# Mutations in a nanobody designed against Paraburkholderia RidA

An arginine projects from a helix of the target, the enamine deaminase RidA from Paraburkholderia, amid leucines and acidic side chains. A nanobody is modelled against this surface. All structures and binding outcomes below come from computation, and none has been measured.

Target sequence: MAHTTVDVGISRHIFKYSDALIIEPNQRWYITSGTPGMDKNGNLPDGIEAQARLAWGNILEGLEKAGMGPQNIVKVVSTLINKDDIQTYGRVRAEILGDVRPAFMLSVVNQMVNPRMLVEVEVFAAGK

Starting nanobody: QVQLQESGGGLVQAGGSLRLSCAASGSISSMVDVGWYRQAPGKQREFVAISIRKYTNYAGSVKGRFTISRDNAKNTVYLQMNSLEPEDTAVYYCNVGTEQSDYWGQGTQVTVSA

This is the structural model for those sequences.
């Protein structure tokens, strides 16, 4: 593994993620922009579950093009607009990531660039 | 309007196998992600398996026994269930995400007898 997880005792009270990661030197880094649940034509599906699944589909597609996969993800920043969507989004993310435990940040904001966006995800990945 | 129809459920003895199918009807675009969930009487629906792009993940209780697969040409999702246990008894639902929306089937009953 190109990284080591560090346990501080906090994340286990919130969601399934790592408190921190140490990344070894000389890694290729793959960093996304904010990635919405938007198709190639600019359309957004209805509801947080569909948007979250499509956002992660877009992220996984990009990782594949970089020769990486979910196991390379070290940091995930998620932004929502509805606090009531936190649990649904968190479950979708956990289903997709399986046993991968990156560092997480999640915030709820008033609006994203496109007002129909319910979620945006930024991913940092590292590996050879 | 897209509809999902599960089939392949039924009664099986512990240690047996079943293969569930979920066929999409209507005008459906490419399936982005597909999944299986289950709900036992008196319990909340729980995650079983997901397939998104080339990646699959499973609930810990079914890992190694269940395999999700799909045939995109037929718009059909499968769940191969091996080494079934009485605790696997539930109504099984398929879920399909597309670029338009997220769709759920009506469910198929699986009953595993001791």
């Amino acid at each position: 593994m190109a990284h080591t997880t560090v346990d501080v005792g906090i994340s286990r009270h919130i969601f399934k993620y790592s408190d921190a990661l140490i990344i070894e030197p000389n890694q290729r880094w793959y960093i996304t922009s904010g990635t919405p649940g938007m198709d190639k034509n600019g359309n957004l599906p209805d509801g947080i579950e569909a948007q979250a699944r499509l956002a992660w589909g877009n992220i996984l597609e990009g990782l594949e093009k970089a020769g990486m996969g979910p196991q390379n993800i070290v940091k995930v920043v998620s932004t929502l607009i509805n606090k009531d969507d936190i649990q649904t989004y968190g479950r979708v993310r956990a289903e997709i990531l399986g046993d991968v435990r990156p560092a997480f940040m999640l915030s709820v904001v008033n609006q994203m660039v496109n007002p129909r966006m319910l979620v945006e995800v930024e991913v940092f990945a590292a590996g050879k | 309007q897209v509809q999902l129809q599960e089939s392949g459920g039924g009664l099986v003895q512990a240690g047996g196998s079943l293969r569930l199918s979920c066929a999409a009807s209507g005008s459906i675009s490419s399936m982005v992600d597909v999944g299986w969930y289950r709900q036992a009487p008196g319990k909340q629906r729980e995650f079983v398996a997901i397939s998104i792009r080339k990646y699959t993940n499973y609930a810990g209780s079914v890992k190694g026994r269940f395999t999700i697969s799909r045939d995109n040409a037929k718009n059909t999702v499968y769940l191969q269930m091996n080494s079934l246990e009485p605790e696997d008894t539930a109504v099984y639902y398929c879920n399909v995400g597309t670029e338009q929306s997220d769709y759920w089937g009506q469910g198929t009953q699986v009953t595993v007898s001791a």

Numbering runs sequentially along each chain and follows no antibody scheme. All mutations are in the binder, and each candidate is compared with its parent, the best design up to that point. Both chains have an arginine at position 53.

In the starting model, target Arg53 forms a salt bridge with binder Asp33 in CDR1 and a hydrogen bond with framework Tyr37, which also bonds to target Glu95. CDR2 covers target Leu60 and the neighbouring glutamates, while CDR3 lies by target Asp39 and Glu49.

## p.Tyr55Phe

Binder Tyr55, in CDR2, rests against target Leu60, Glu64, Gly69 and Pro70. With p.Tyr55Phe, predicted binding drops, and the parent is kept.

Phenylalanine keeps those contacts, but binder Val32 loses target Leu54, and binder Ile52 and Asn57 lose their interactions with target Ile96. The hydroxyl may help seat the loop, although the local contacts do not show how.

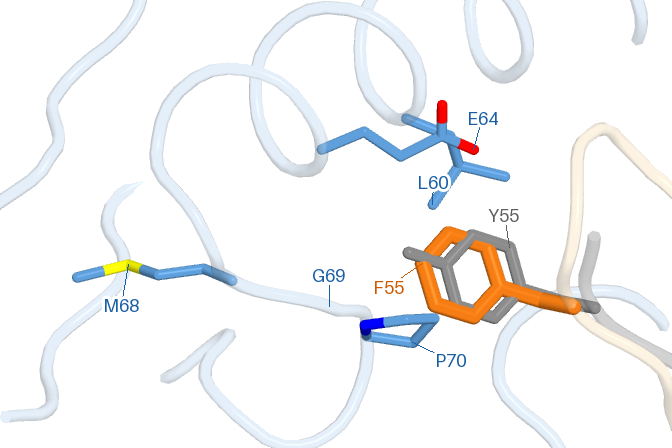
The p.Tyr55Phe site with target Leu60, Glu64 and Pro70, showing the old side chain in gray, the new one in orange and target residues in blue. Here and below, any dashes link polar atoms that lie close in one sampled model; the text goes by what most predictions agree on, which may be fewer bonds.

## p.Arg53Lys and p.Lys54Glu

In CDR2, binder Arg53 lies along target Gly57 and Leu60 and forms salt bridges with Glu61 and Glu64. Binder Lys54 also touches target Glu64. Modelling the two mutations suggests much poorer binding, and neither is kept.

The candidate cannot be placed reliably on the target. A new carboxylate could repel target Glu64, but the pair does not separate that effect from the arginine's loss.

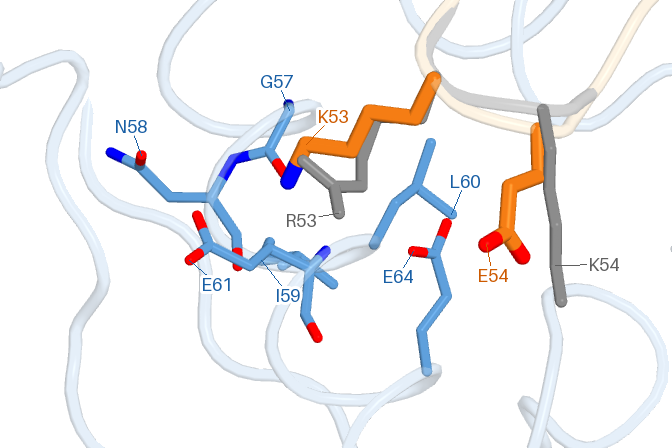
Mutations p.Arg53Lys and p.Lys54Glu, overlaid on the parent's pose near target Leu60, Glu61 and Glu64.

## p.Arg53Gln

Here the same binder arginine, paired with target Glu61 and Glu64, is replaced alone by a neutral amide. Relative to the parent, computed binding deteriorates sharply, and the mutation is dropped.

No dependable binding geometry emerges. Glutamine cannot form salt bridges, though this need not be the cause.

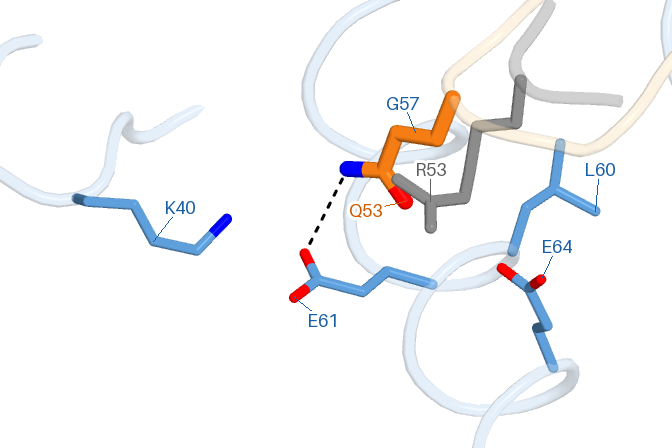
The p.Arg53Gln site with target Gly57, Leu60, Glu61 and Glu64.

## p.Arg53Lys

This mutation keeps a positive charge facing target Glu61 and Glu64 but removes the binder arginine's flat guanidinium group. It is expected to make binding far weaker, so the parent stands.

The pose is again uncertain. Charge alone appears insufficient here, and the earlier double mutation could have fared as badly without p.Lys54Glu.

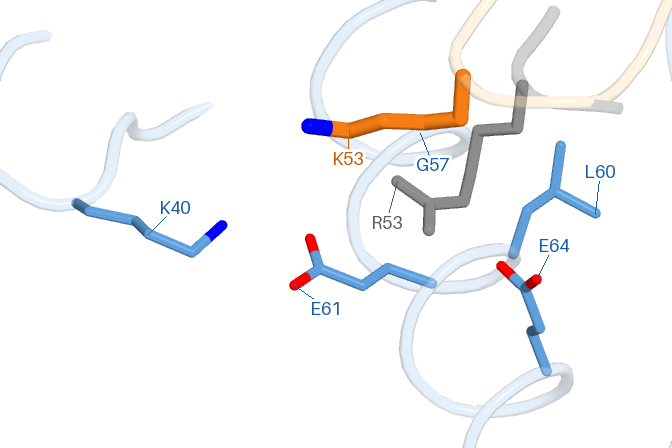
The p.Arg53Lys site with target Gly57, Leu60, Glu61 and Glu64.

## p.Asp102Leu

Binder Asp102, in CDR3, touches target Ala50 and sits close to the like charge of Glu49. According to the model, p.Asp102Leu likely enhances binding, and the candidate becomes the parent.

Leucine lies against target Glu49 and Arg53. It probably relieves repulsion while offering a nonpolar surface to the carbon stems of these charged residues.

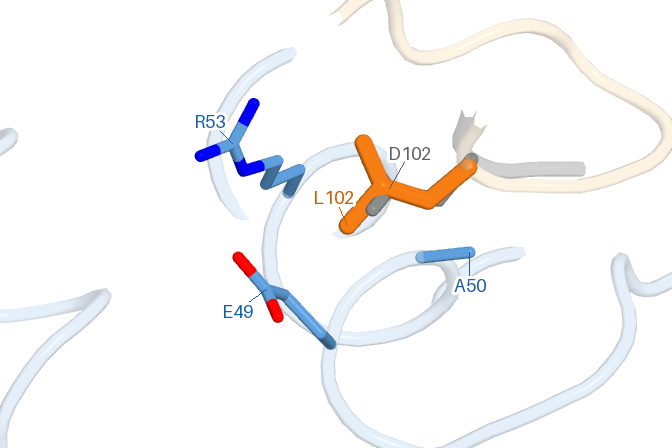
The p.Asp102Leu site with target Glu49, Ala50 and Arg53.

## p.Tyr55Arg and p.Asn95Glu

In this parent, binder Tyr55 touches target Leu60 and Pro70 and hydrogen-bonds to Glu64. Binder Asn95, in CDR3, hydrogen-bonds to target Arg53. The predicted result of replacing both is a large loss of binding, and the pair is discarded.

Each new charge might seem to complement the target, yet the model finds no settled complex. Losing the aromatic ring or disturbing the bonds around target Arg53 could be responsible.

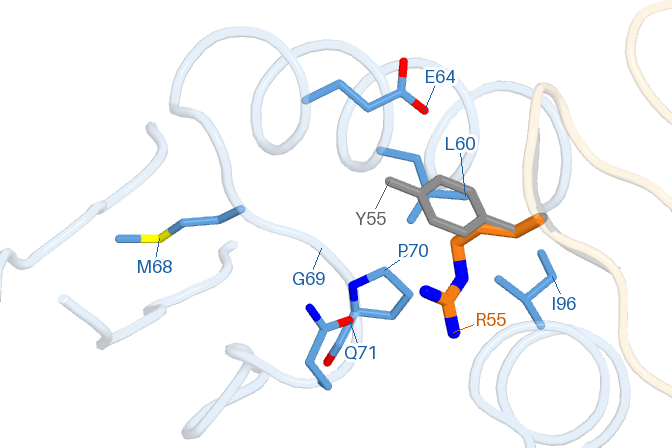
Mutation p.Tyr55Arg, overlaid on the parent's pose near target Leu60, Glu64 and Pro70.

## p.Asp33Leu and p.Asn57Tyr

Binder Asp33 forms the salt bridge with target Arg53, and binder Asn57, in CDR2, hydrogen-bonds to the backbone of target Glu95 and Ile96. With both replaced, modelled binding falls steeply, and the parent is retained.

The placement is too uncertain to read contacts from. Leucine cannot pair with a charge, and tyrosine may be too bulky to approach the backbone as asparagine does.

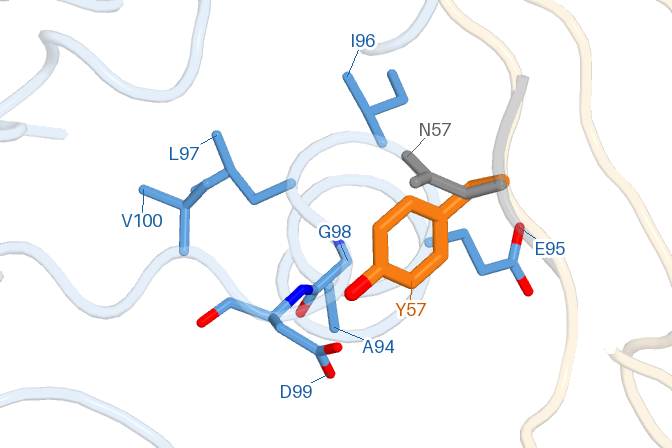
Mutation p.Asn57Tyr, overlaid on the parent's pose near target Glu95, Ile96 and Gly98.

## p.Ile50Val and p.Tyr55Asp

Binder Ile50, in CDR2, only grazes target Arg53, Glu95 and Ile96, while binder Tyr55 meets target Leu60, Glu64 and Pro70. The calculation suggests much poorer binding for the pair, which is not carried forward.

No credible pose results. Aspartate removes the ring and puts a negative charge near target Glu64, a plausible cause, although the valine may contribute.

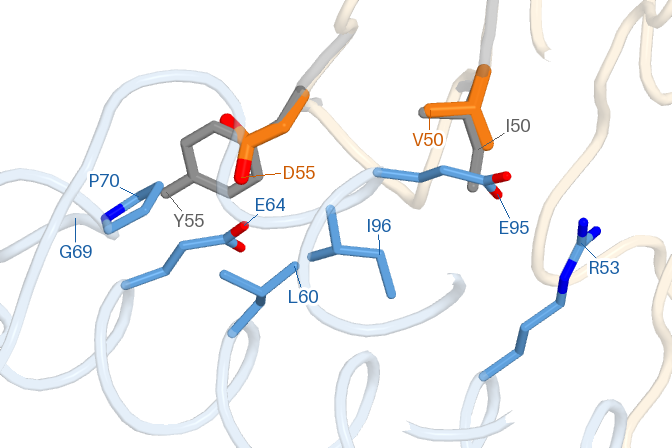
Mutations p.Ile50Val and p.Tyr55Asp, overlaid on the parent's pose near target Leu60, Glu64, Glu95 and Ile96.

## p.Ile52Val and p.Tyr55Lys

Binder Ile52, in CDR2, contacts target Gly57, Leu60 and Ile96, and shares Leu60 with binder Tyr55. Against the parent, predicted binding deteriorates greatly, and both mutations are dropped.

The model cannot position this candidate with confidence. Both mutations probably thin the nonpolar cover over target Leu60. Charged residues of either sign have now fared badly at binder position 55, though always alongside another mutation.

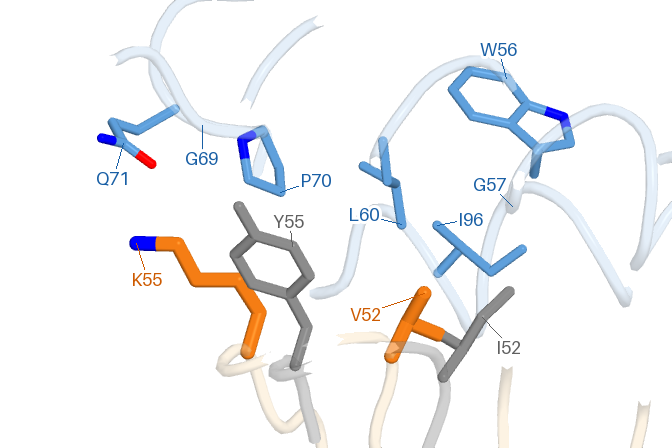
Mutations p.Ile52Val and p.Tyr55Lys with target Gly57, Leu60, Pro70 and Ile96.

## p.Lys54Arg

Binder Lys54 touches only target Glu64. Introducing p.Lys54Arg is expected to make little difference to binding, so the parent stays.

Arginine keeps that contact, and binder Leu102 gains one with target Ala50. Either long, basic side chain seems to suit the neighbouring glutamate.

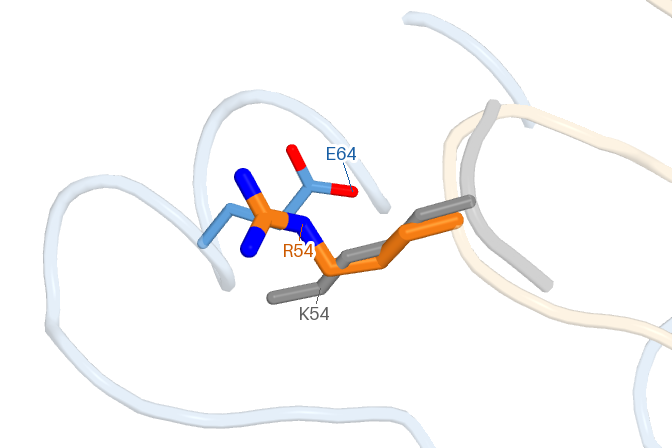
The p.Lys54Arg site with target Glu64.

## p.Glu99Ser and p.Gln100Lys

In CDR3, binder Glu99 lies against the like-charged target Asp39, and binder Gln100 makes a backbone-to-backbone hydrogen bond with target Asp46. The model indicates that the pair likely enhances binding, and both mutations enter the parent.

Ser99 hydrogen-bonds to target Asp39, and Lys100 keeps the backbone bond. Exchanging repulsion for a hydrogen bond is a plausible explanation, but the lysine's charge may also suit this acidic loop.

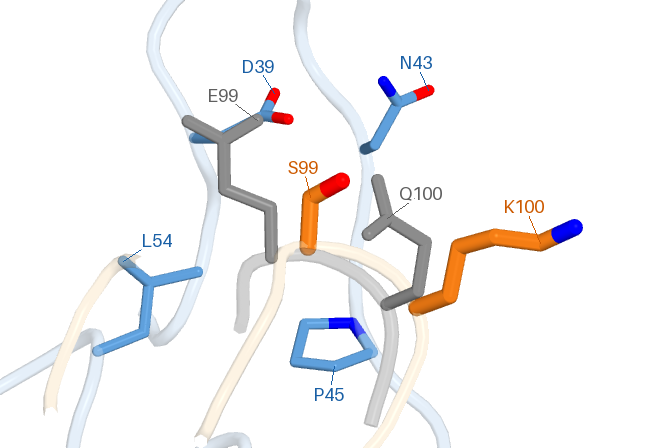
Mutations p.Glu99Ser and p.Gln100Lys with target Asp39, Asn43, Pro45 and Leu54.

## p.Ile50Ser and p.Leu102Lys

Binder Ile50 makes light contact with target Arg53, Glu95 and Ile96, and binder Leu102 rests on target Glu49 and Arg53. The computed outcome is far weaker binding, and the parent is unchanged.

No reliable complex is obtained. Both mutations remove nonpolar surface around target Arg53, and the lysine may be repelled by it despite the nearby Glu49.

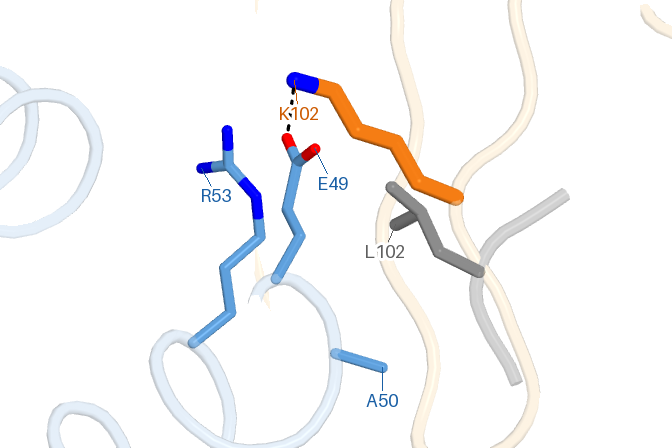
The p.Leu102Lys site with target Glu49, Ala50 and Arg53.

## p.Asp33Leu and p.Ile52Val

Binder Asp33 pairs with target Arg53, and binder Ile52 now touches target Leu60 and Ile96. With these two mutations combined, predicted binding drops, and neither is adopted.

Leu33 touches target Arg53 without a salt bridge, and Val52 no longer reaches target Ile96. Either loss could explain the decline. Elsewhere, binder Tyr55 gains a hydrogen bond to the backbone of target Met68, and binder Arg53 loses target Gly57. The pose survives, hinting that p.Asn57Tyr and p.Tyr55Lys contribute to the larger losses seen earlier, although the parent differs.

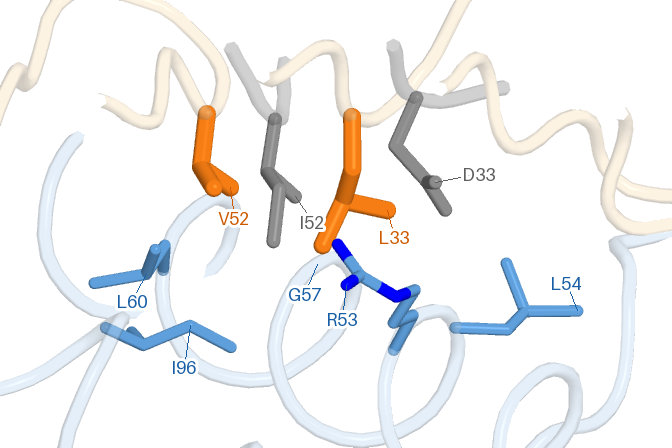
Mutations p.Asp33Leu and p.Ile52Val with target Arg53, Leu60 and Ile96.

## p.Val32His

Binder Val32, in CDR1, sits against target Leu54. Modelling p.Val32His suggests better binding, and the candidate becomes the parent.

Histidine touches the same leucine. Its ring may fit that surface better, but the unchanged contacts do not explain the gain.

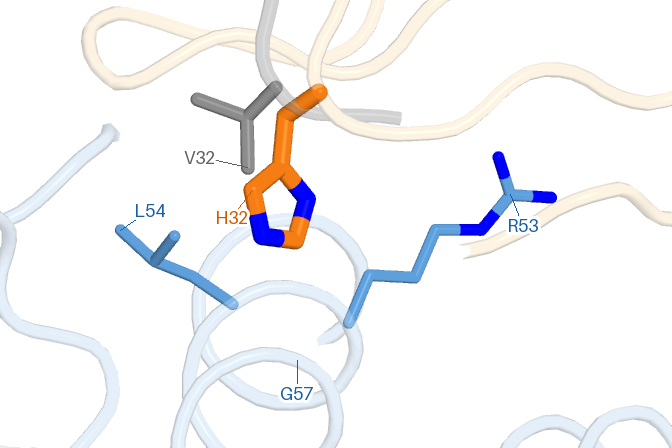
The p.Val32His site with target Arg53, Leu54 and Gly57.

## p.His32Asn

This mutation exchanges the binder ring resting on target Leu54 for a smaller amide. Relative to the parent, predicted binding is about the same, and histidine is retained.

Asparagine only brushes target Leu54, while target Arg53 gains contact with binder Ile50 and loses it with binder Leu102. Close packing at position 32 therefore seems unlikely to be the whole reason for histidine's advantage over valine.

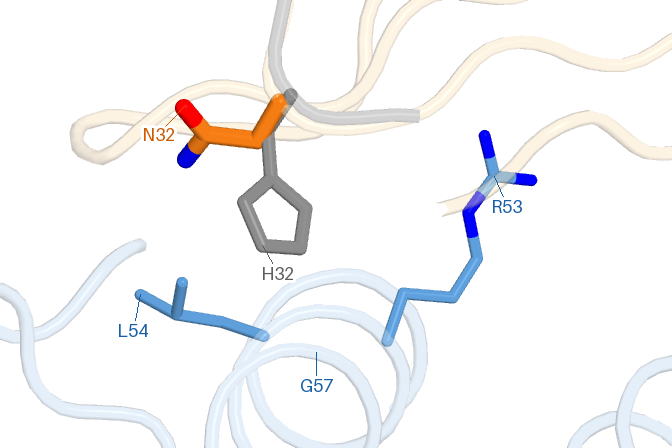
The p.His32Asn site with target Arg53, Leu54 and Gly57.

## p.Arg53Ala

Binder Arg53 contacts target Gly57 and Leu60 and forms salt bridges with Glu61 and Glu64. Shortening it to alanine is expected to leave binding about the same, and the parent is kept.

Alanine touches only target Leu60. Binder Lys54 gains a salt bridge with target Glu64, binder Ile52 gains target Arg53 and Trp56, and binder Asn57 loses its bond to target Ile96. The arginine's salt bridges thus appear dispensable in this parent. Neighbouring residues may compensate, or the intervening mutations may secure the pose, but the contacts leave the contrast with lysine and glutamine unresolved.

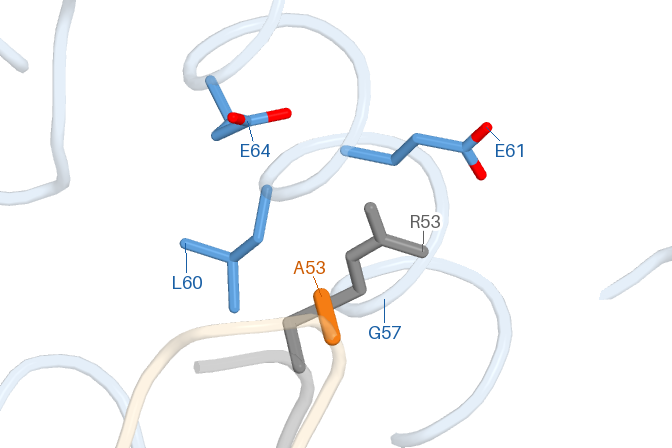
The p.Arg53Ala site with target Gly57, Leu60, Glu61 and Glu64.

## p.Val34Gly and p.Ser101Arg

Binder Val34, in CDR1, has no consistent target contact, and binder Ser101, in CDR3, skims target Pro45, Asp46 and Ala50. According to the model, the pair likely enhances binding, and both mutations are kept.

Gly34 lightly touches target Arg53, and Arg101 makes the same faint contacts as serine. Binder Ile50 now rests against target Arg53. Binder Arg53 gains a hydrogen bond to the backbone of target Gly57, but packs less with Leu60 and Glu61 and approaches the like-charged Lys40. Binder Ile52 loses target Gly57. Glycine may let the interface resettle, and Arg101 may benefit from target Asp46 nearby, but neither effect is isolated.

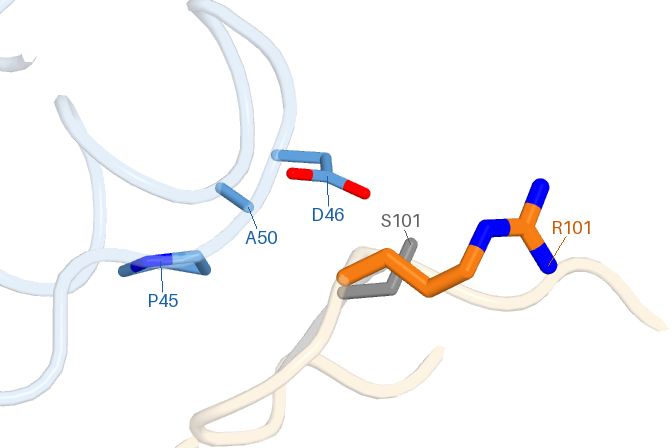
The p.Ser101Arg site with target Pro45, Asp46 and Ala50.

## The resulting design

The best design carries p.Val32His, p.Val34Gly, p.Glu99Ser, p.Gln100Lys, p.Ser101Arg and p.Asp102Leu. It is predicted to bind far better than the starting nanobody, and its interface is modelled with confidence.

Final nanobody: QVQLQESGGGLVQAGGSLRLSCAASGSISSMHDGGWYRQAPGKQREFVAISIRKYTNYAGSVKGRFTISRDNAKNTVYLQMNSLEPEDTAVYYCNVGTSKRLYWGQGTQVTVSA

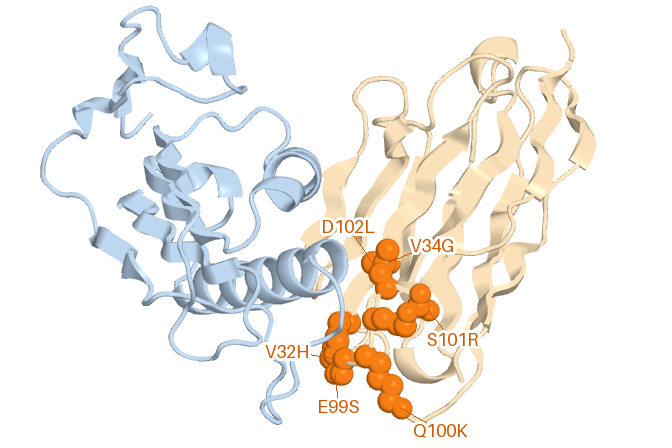
The final complex, with the target in pale blue, the binder in pale orange and side chains that differ from the start as orange spheres.

## What the target wants from a binder

The predictions favor surrounding target Arg53 with an acid at binder position 33, hydrogen-bonding groups at Tyr37 and Asn95, and aliphatic side chains at Ile50 and Leu102. Beside it, target Glu95 meets binder Tyr37 and Phe47, and its backbone bonds to the small amide of binder Asn57. Target Leu60, Pro70 and Ile96 appear to suit the nonpolar bulk of binder Ile52 and Tyr55, with tyrosine preferred to phenylalanine. Much of this support comes from modelled contacts and paired mutations, so individual contributions remain uncertain.

Facing target Glu61 and Glu64, the predictions accept lysine or arginine at binder position 54. At position 53 they accept arginine, or alanine in a later parent, but disfavor lysine and glutamine in the starting design. Over target Leu54, histidine at position 32 is preferred to valine, and asparagine does about as well.

The predicted gains in CDR3 accompany the removal of acids near target Asp39 and Glu49, leaving a small hydrogen-bond donor at position 99 and leucine at 102. Basic residues at 100 and 101 and glycine at 34 belong to favorable pairs. The predictions argue against acids facing the target's carboxylates, charged replacements for binder Tyr55, and stripping nonpolar surface from around target Arg53 and Leu60.